The target was a bacterial multi-ubiquitin domain-containing protein.

Target sequence: MPKNHKFKIDNIGYEWPNQFITGKEVREVGPGIPESMDLFLKISGQPGKLVELDERIDLGQPGIEKFYTQESSSDAGNI

Starting minibinder: SSPKLEAKLRRIRIIIILKKRIKRLEALLDYYKKAKKLAKGDNKKDFQFKIKMTEAKLAKARALLAKNQKLLAAM

Modelled complex:
């Protein structure tokens, strides 16, 4: 099946066959984003938004620039 | 409770926290190494920097764990 939608995670390109993707699916499409990292979505003209595991993202929406990861803030204050 | 017992329990708690931090850092390092293999051009350098930083954090955490385990054994 040809892949229809392209997106990036940390500037690495991926393809997805469906218009919609969940945060869990984004975490799993590549080498596996560990739970110790937060996943964000950057849309043009908006600050980056934290992506929840069950959140559905419309890959066809205009302005999607990229997903990116950051170490969870809990690592900085972790006891 | 006795001060000796409380000091020992505090040491044990530190060791638990360090082990959890090491496990999380190891997962992060594994992710960055795999991501670097997929990355191209300057993006490989970004992941290499993250690998180096994570390795440094991991070395510090492992050294602290060893120190605390040694101190606990002496208590």
């Amino acid at each position: 099946m040809p892949k229809n939608h392209k997106f990036k995670i940390d500037n690495i390109g991926y393809e997805w066959p469906n218009q919609f993707i969940t945060g869990k699916e984004v975490r799993e499409v590549g080498p596996g984003i560990p739970e110790s990292m937060d996943l964000f979505l950057k849309i043009s003209g908006q600050p980056g938004k934290l992506v929840e595991l069950d959140e559905r993202i419309d890959l066809g929406q205009p302005g999607i620039e990229k997903f990116y990861t950051q170490e969870s803030s809990s690592d900085a204050g972790n006891i | 409770s006795s001060p000796k017992l409380e000091a020992k329990l505090r040491r044990i708690r530190i060791i638990i926290i360090l082990k959890k931090r090491i496990k999380r850092l190891e997962a992060l390092l594994d992710y960055y190494k795999k991501a670097k293999k997929l990355a191209k051009g300057d993006n490989k350098k970004d992941f290499q920097f993250k690998i180096k930083m994570t390795e440094a954090k991991l070395a510090k955490a492992r050294a602290l764990l060893a120190k605390n385990q040694k101190l606990l054994a002496a208590m």

Every structure here, and every gain, loss or tie in binding, was computed rather than measured.

Round 1 changed binder arginine 24 to tyrosine, alanine 35 to methionine and alanine 39 to isoleucine. With these substitutions, the modelled complex weakened greatly relative to the start. No reliable binding geometry emerged. Arg24 had formed a salt bridge with target Asp75, which tyrosine cannot do, and the larger replacements for both alanines may have crowded target Ile12. The starting design was kept.

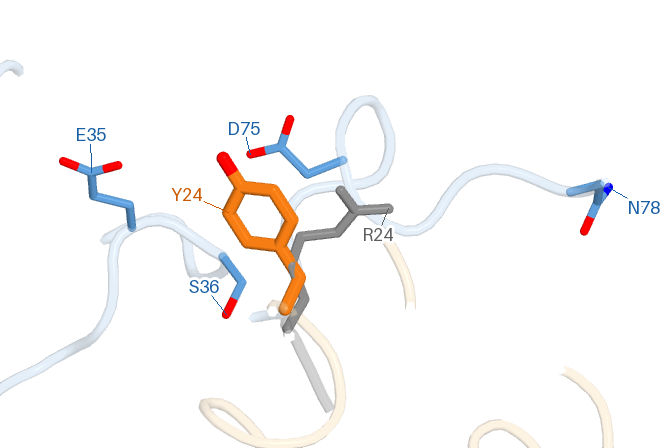
Arginine 24 to tyrosine, with the old side chain gray, the new one orange, and target Glu35, Ser36, Asp75 and Asn78 blue. Throughout, dashed lines are the polar contacts of just the one model drawn; the text counts only contacts that most of the models share.

Round 2 tried tyrosine 31 to aspartate, tyrosine 32 to phenylalanine and alanine 39 to proline. The prediction placed this far below the start, without a trustworthy docking position. Tyr31 had hydrogen-bonded to target Asp10 and rested against the target's Pro31 to Pro34 loop. Aspartate would cover little of that surface and bring like charges together, a plausible contributor to the drop.

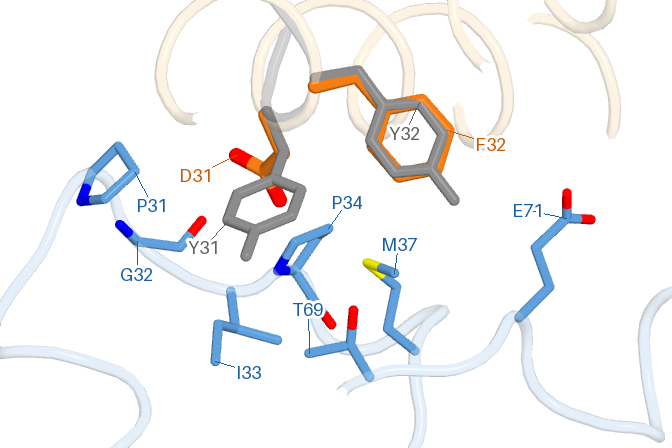
Tyrosine 31 to aspartate and tyrosine 32 to phenylalanine, overlaid on the earlier pose near target Pro31, Pro34 and Met37.

In round 3, with isoleucine 16 changed to asparagine and lysine 20 to arginine, binding was expected to be comparable. Neither position touched the target consistently before or after. Binder Arg24 added some packing against target Asp75, but the start remained the best design so far.

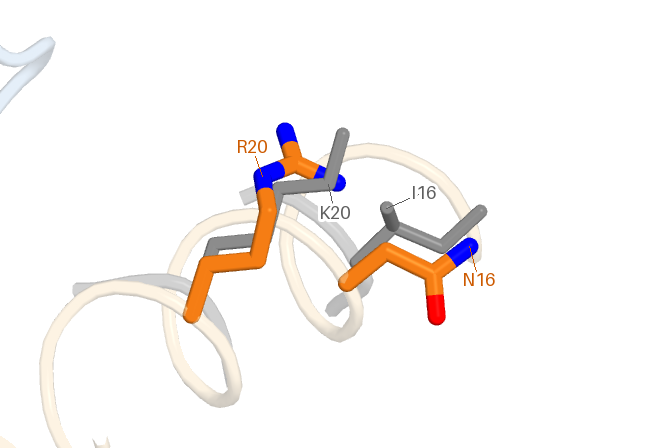
Lysine 20 to arginine and isoleucine 16 to asparagine, with no target residue near enough to draw.

Round 4 introduced leucine 28 to threonine and alanine 39 to glycine. By the model's reckoning, this was a stronger binder, and both were carried forward. On the first helix, Thr28 kept leucine's contacts with target Met37 and Glu71 and added a hydrogen bond to target Ser36. Binder Arg24 gained hydrogen bonds to the target's Glu35 backbone and, through its own backbone, to Ser36. Gly39 mostly lost touch with target Ile12. A small hydroxyl-bearing residue probably suited the partly polar patch at position 28, though it was not tested alone.

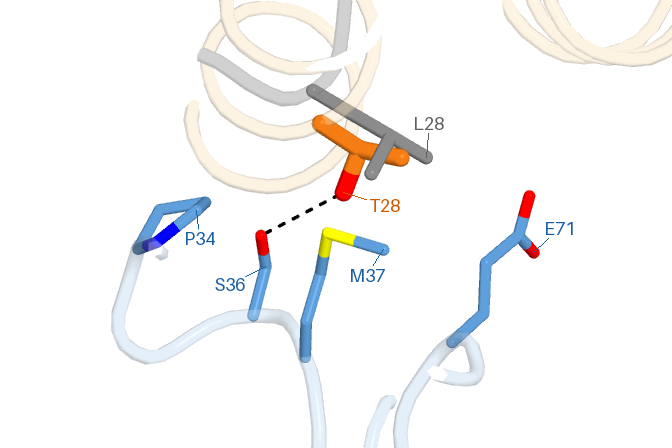
Leucine 28 to threonine beside target Pro34, Ser36, Met37 and Glu71.

Round 5 combined tyrosine 31 to lysine, tyrosine 32 to lysine and phenylalanine 47 to valine. This yielded a binder predicted to grip far less firmly than the best design so far, and its placement was uncertain. The rings had covered the target's Pro31 loop, Met37 and Ile12, a largely nonpolar surface that charged lysines and a short valine presumably matched poorly.

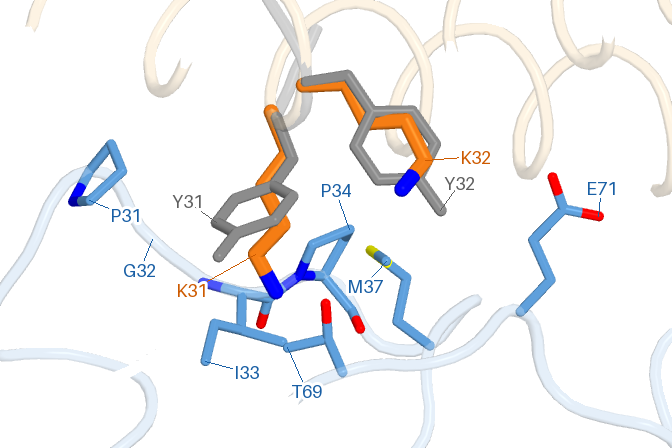
Tyrosines 31 and 32 to lysine, overlaid on the earlier pose near target Pro31, Pro34 and Met37.

For round 6, leucine 18 to glutamate with tyrosine 31 to tryptophan, the computed outcome was strongly negative. Trp31 covered the same target loop, Met37 and Thr69 as tyrosine had, but lacked the hydrogen bond to target Asp10. Glu18 gave up leucine's hydrophobic contact with target Ile79. Either loss could have mattered, and the round 4 design stayed.

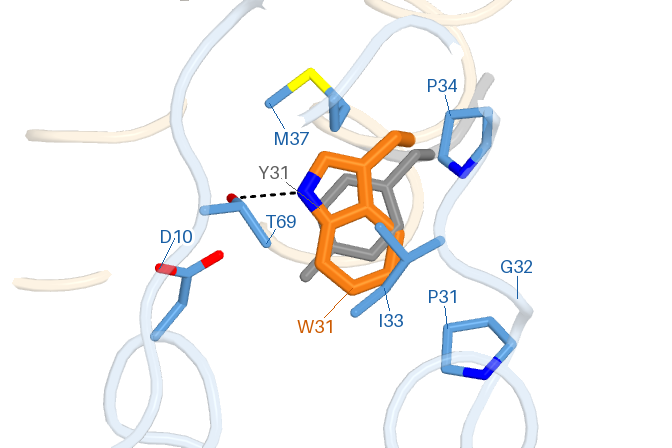
Tyrosine 31 to tryptophan among target Asp10, Pro31, Pro34, Met37 and Thr69.

Round 7 brought arginine 21 to isoleucine, lysine 34 to isoleucine and leucine 38 to valine. Together they weakened the predicted complex sharply. The shorter Val38 still reached target Ile12 but no longer Pro31, and binder Thr28 came away from target Met37. Ile34 stayed against target Pro31. New contacts from Ile21 to target Ile79 and from binder Asn43 to target Asn11 apparently did not compensate.

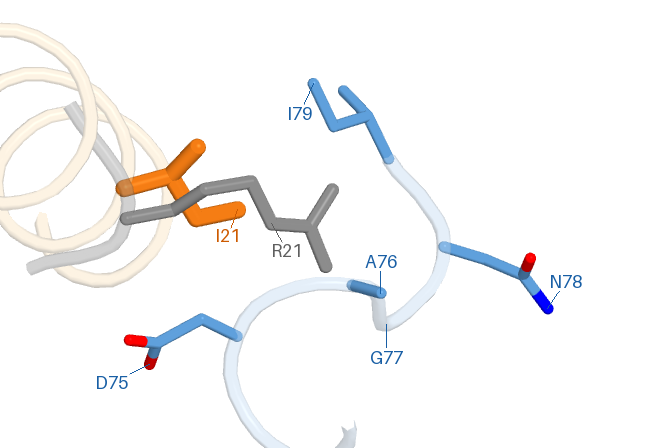
Arginine 21 to isoleucine beside the target's Asp75 to Ile79 stretch.

Round 8 tested leucine 18 to isoleucine and arginine 21 to tryptophan. Modelling put the pair about level with the best design so far. Ile18 preserved the contact with target Ile79, and Trp21 also leaned on that residue, whereas arginine had only grazed target Asp75. Extra hydrophobic contact at the target's tail brought no evident benefit, and neither substitution was kept.

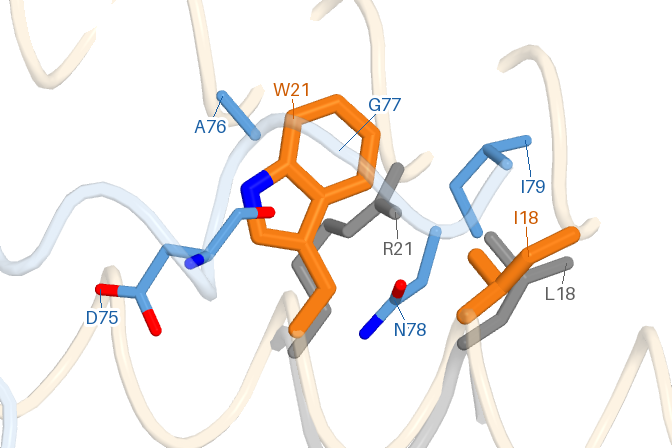
Arginine 21 to tryptophan and leucine 18 to isoleucine near target Asp75 to Ile79.

In round 9, with lysine 34 changed to phenylalanine, asparagine 43 to glutamate and phenylalanine 47 to methionine, binding was expected to be much poorer. Phe34 still met target Pro31, but the second helix lost contacts. Glu43 touched target Asn11 without asparagine's hydrogen bond to the Asp10 backbone, perhaps because a carboxylate cannot donate one. Met47 only brushed target Asp10, where the ring had covered both it and Ile12.

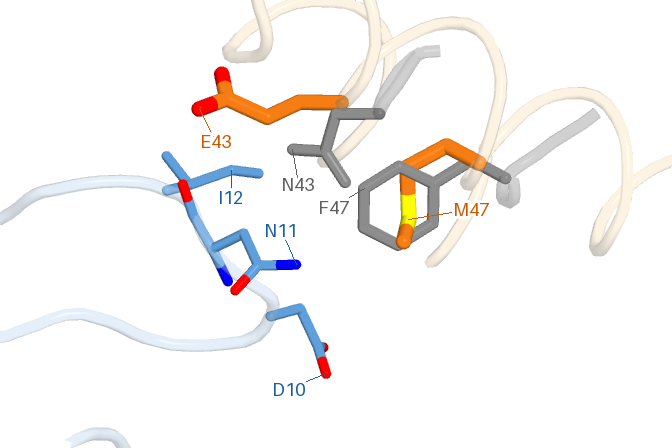
Asparagine 43 to glutamate and phenylalanine 47 to methionine at target Asp10, Asn11 and Ile12.

Round 10 made lysine 20 to arginine, glycine 39 back to alanine and alanine 61 to asparagine. The model judged this a stronger binder, and it became the best design so far. The restored methyl group of Ala39, in the binder's loop, again sat against target Ile12. Arg20 made faint contact with target Ser74, and neighbouring Arg21 gained a hydrogen bond to the target's Gly77 backbone. Position 61 stayed out of the interface. The recovered packing and new bond were plausible causes, but no substitution was isolated.

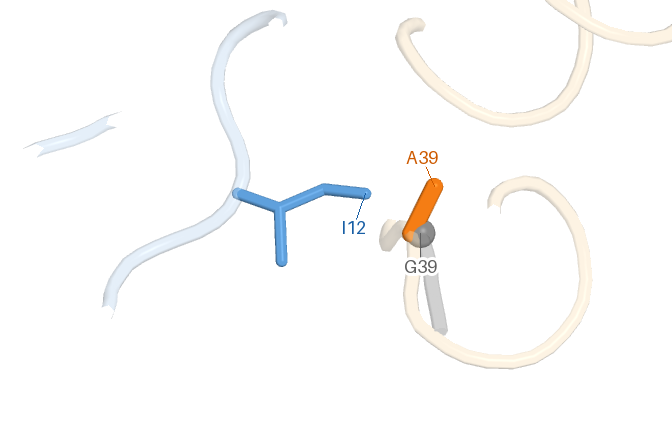
Glycine 39 to alanine next to target Ile12.

Round 11, leucine 25 to valine with alanine 39 to lysine, gave a binder predicted to hold less firmly. Val25 lost a marginal contact with target Glu71. Lys39 kept target Ile12 and hydrogen-bonded to the target's Asn11 backbone, but binder Asn43 lost its bond to the target's Asp10 backbone. The new bond may have come at the price of a more useful one.

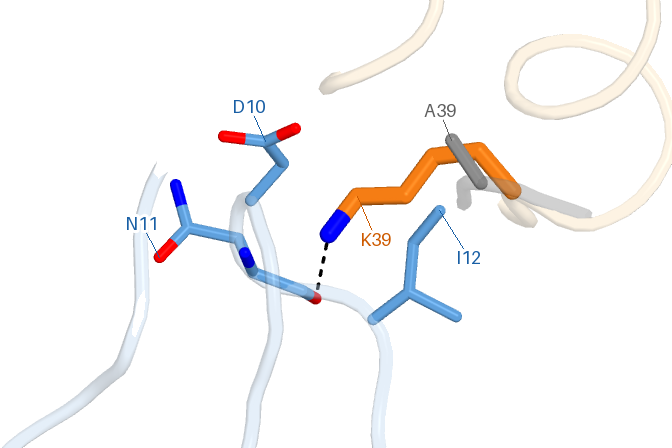
Alanine 39 to lysine beside target Asp10, Asn11 and Ile12.

Round 12 paired isoleucine 14 to valine with leucine 38 to tyrosine, and the computed effect on binding was negative. The shorter Val14 no longer reached target Ile79. Tyr38 kept target Ile12 but lost Pro31, as valine had, suggesting that leucine's shape helped it span the two. The round 10 design remained in place.

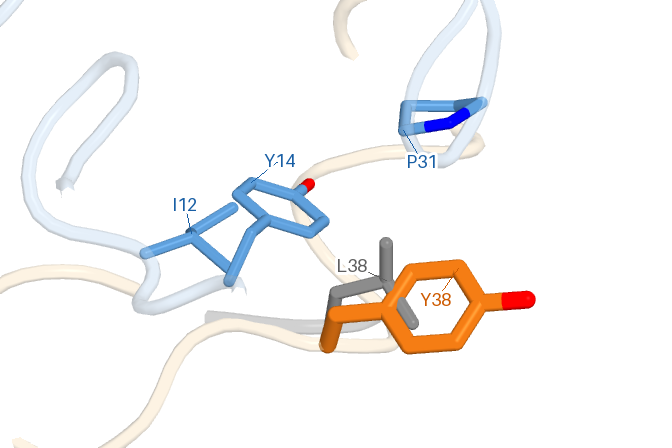
Leucine 38 to tyrosine near target Ile12, Tyr14 and Pro31.

Round 13 changed arginine 24 to glutamine and tyrosine 31 to phenylalanine, and the modelled complex weakened as a result. Neutral Gln24 stayed on target Ser36 but lost the salt bridge to Asp75 and the bond to the Glu35 backbone. Phe31 still covered the target loop but, lacking a hydroxyl, lost the Asp10 hydrogen bond and the Thr69 contact. Binder Thr28 also slipped off target Met37. Polar interactions seemed to matter even with the ring in place.

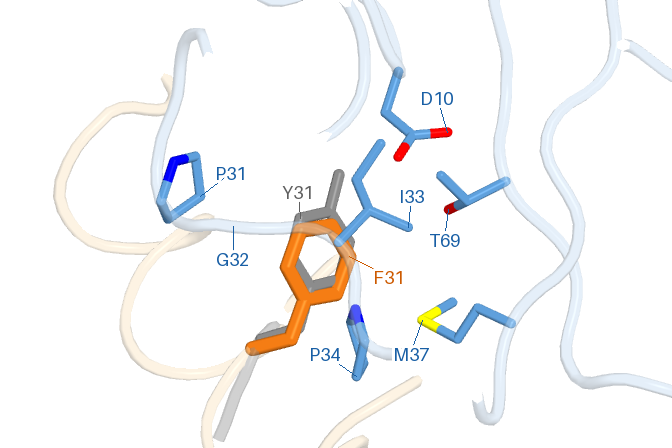
Tyrosine 31 to phenylalanine among target Asp10, Pro31, Pro34, Met37 and Thr69.

Round 14 tried tyrosine 31 to arginine and lysine 34 to valine. The prediction ranked this far below the best design so far and offered no dependable arrangement of the chains. Both original residues had lain against target Pro31. Flexible, charged arginine probably could not reproduce tyrosine's combination of ring packing and a well-placed hydroxyl.

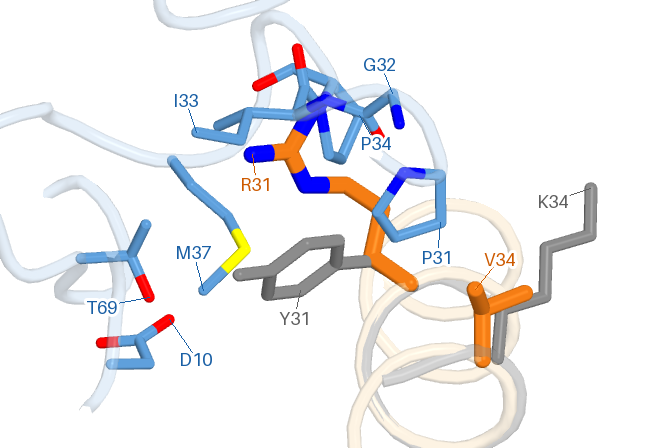
Tyrosine 31 to arginine and lysine 34 to valine, overlaid on the earlier pose near target Asp10, Pro31 and Pro34.

In round 15, given arginine 24 to asparagine, alanine 35 to glutamate and leucine 38 to isoleucine, binding was expected to be far poorer. The binder could not be placed reliably, so only the old contacts offered clues. Asparagine would forfeit the salt bridge to target Asp75, glutamate would put a charge beside nonpolar target Ile12 and Pro31, and isoleucine would alter the fit against that same pair.

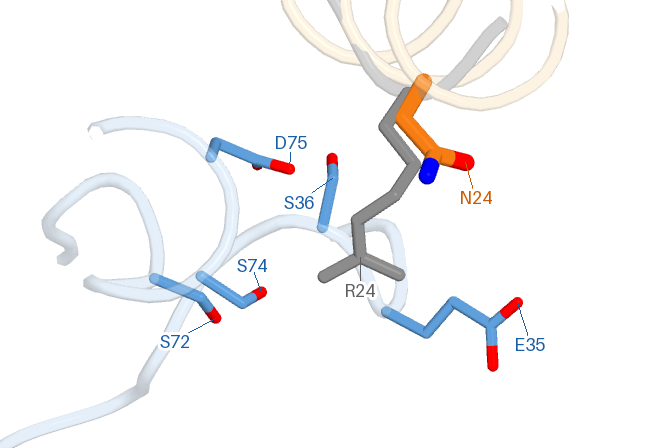
Arginine 24 to asparagine, overlaid on the earlier pose near target Glu35, Ser36 and Asp75.

Round 16 introduced lysine 8 to arginine and phenylalanine 49 to glutamine. By the model's estimate, this bound about as well as the best design so far. Neither position had a lasting contact with the target in either form, which likely explained why even replacing a ring with an amide mattered little. Neither was adopted.

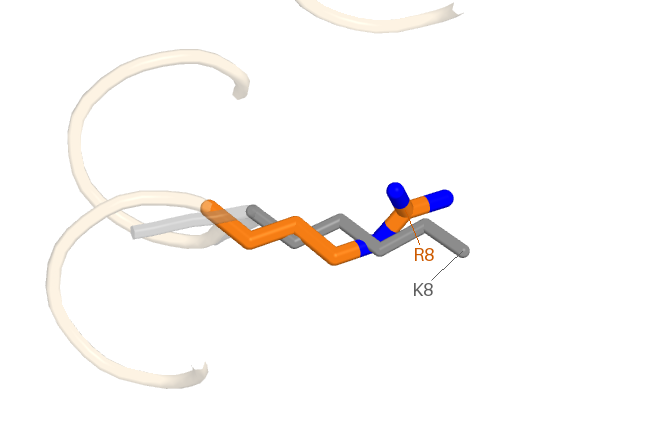
Lysine 8 to arginine, with no target residue within drawing distance.

Round 17 combined arginine 20 to methionine, alanine 27 to valine and leucine 38 to tryptophan, yielding a much looser predicted grip. Trp38 kept target Ile12 and Pro31 and added Tyr14 and Gly30. Val27 stayed on target Pro34, and Met20 lost the faint contact with target Ser74. Meanwhile, binder Arg24 lost its hydrogen bonds to target Glu35 and Ser36, and binder Thr28 left target Met37. The added bulk may have shifted the helix, enlarging one patch while disrupting another.

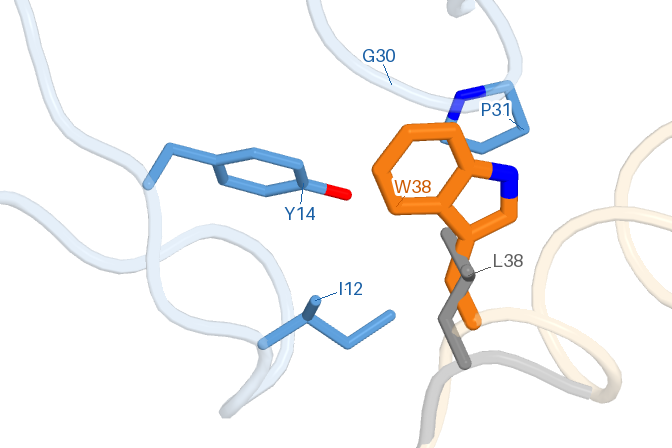
Leucine 38 to tryptophan among target Ile12, Tyr14, Gly30 and Pro31.

For round 18, leucine 18 to tyrosine, alanine 27 to serine and lysine 34 to glycine, the computed outcome was roughly flat. Ser27 kept target Pro34, while Gly34 scarcely reached target Pro31. Binder positions 14, 17 and 18 all let go of target Ile79, though binder Lys60 picked it up and Leu38 gained target Tyr14. The lost contacts thus appeared minor or replaceable. The variant was not carried forward.

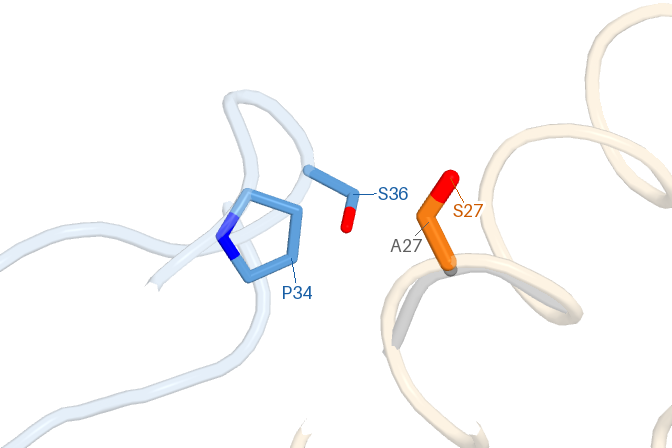
Alanine 27 to serine beside target Pro34 and Ser36.

Round 19 changed arginine 21, lysine 34 and phenylalanine 47 each to tyrosine. The modelled complex weakened severely, leaving no credible binding geometry. Arg21 had bonded to the target's Gly77 backbone, but tryptophan had earlier been tolerated there, as had glycine at 34. Crowding was a possibility, either by Tyr34 at target Pro31 or by the Tyr47 hydroxyl at target Asp10 and Ile12, but the contacts could not settle it.

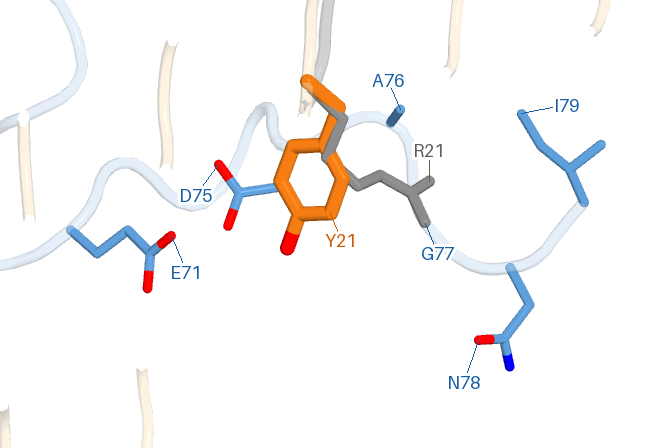
Arginine 21 to tyrosine near target Glu71, Asp75, Gly77 and Ile79.

The best design overall came from round 10 and was predicted to be far better than the start. It carried lysine 20 to arginine, leucine 28 to threonine and alanine 61 to asparagine, with position 39 back at alanine.

Final sequence: SSPKLEAKLRRIRIIIILKRRIKRLEATLDYYKKAKKLAKGDNKKDFQFKIKMTEAKLAKNRALLAKNQKLLAAM

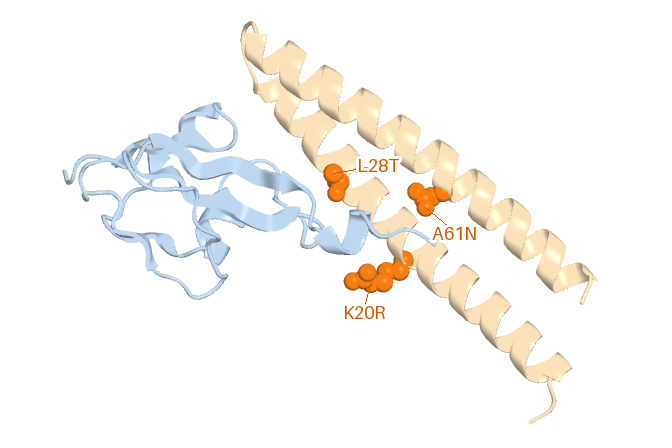
The whole final complex, with the target pale blue, the binder pale orange and side chains that differ from the start as orange spheres.

The predictions favored an interface built around binder Tyr31, with its ring on the target's Pro31 to Pro34 loop and its hydroxyl bonded to target Asp10. They also favored a long, positive Arg24 reaching target Asp75 and the Glu35 backbone, and a medium-sized, nonpolar Leu38 spanning target Ile12 and Pro31. Every variant that replaced one of these fared worse, although each carried other substitutions, so their individual importance remained an inference.

Around that core, the preferred binder had a small, polar Thr28 bonding to target Ser36, an aromatic Tyr32 on target Met37 and a compact Ala39 on target Ile12. Its second helix offered the Asn43 amide to the target's Asp10 and Asn11 backbone, the Phe47 ring to target Asp10 and Ile12, and Lys57, never varied, as a salt bridge partner for target Glu71.

The predictions argued against charge at binder position 31, reshaping Leu38, enlarging Ala35 or Ala39, and trading established hydrogen bonds for extra packing. They left more freedom at binder positions 8, 16 and 49, outside the interface, and some around the target's Ile79 tail.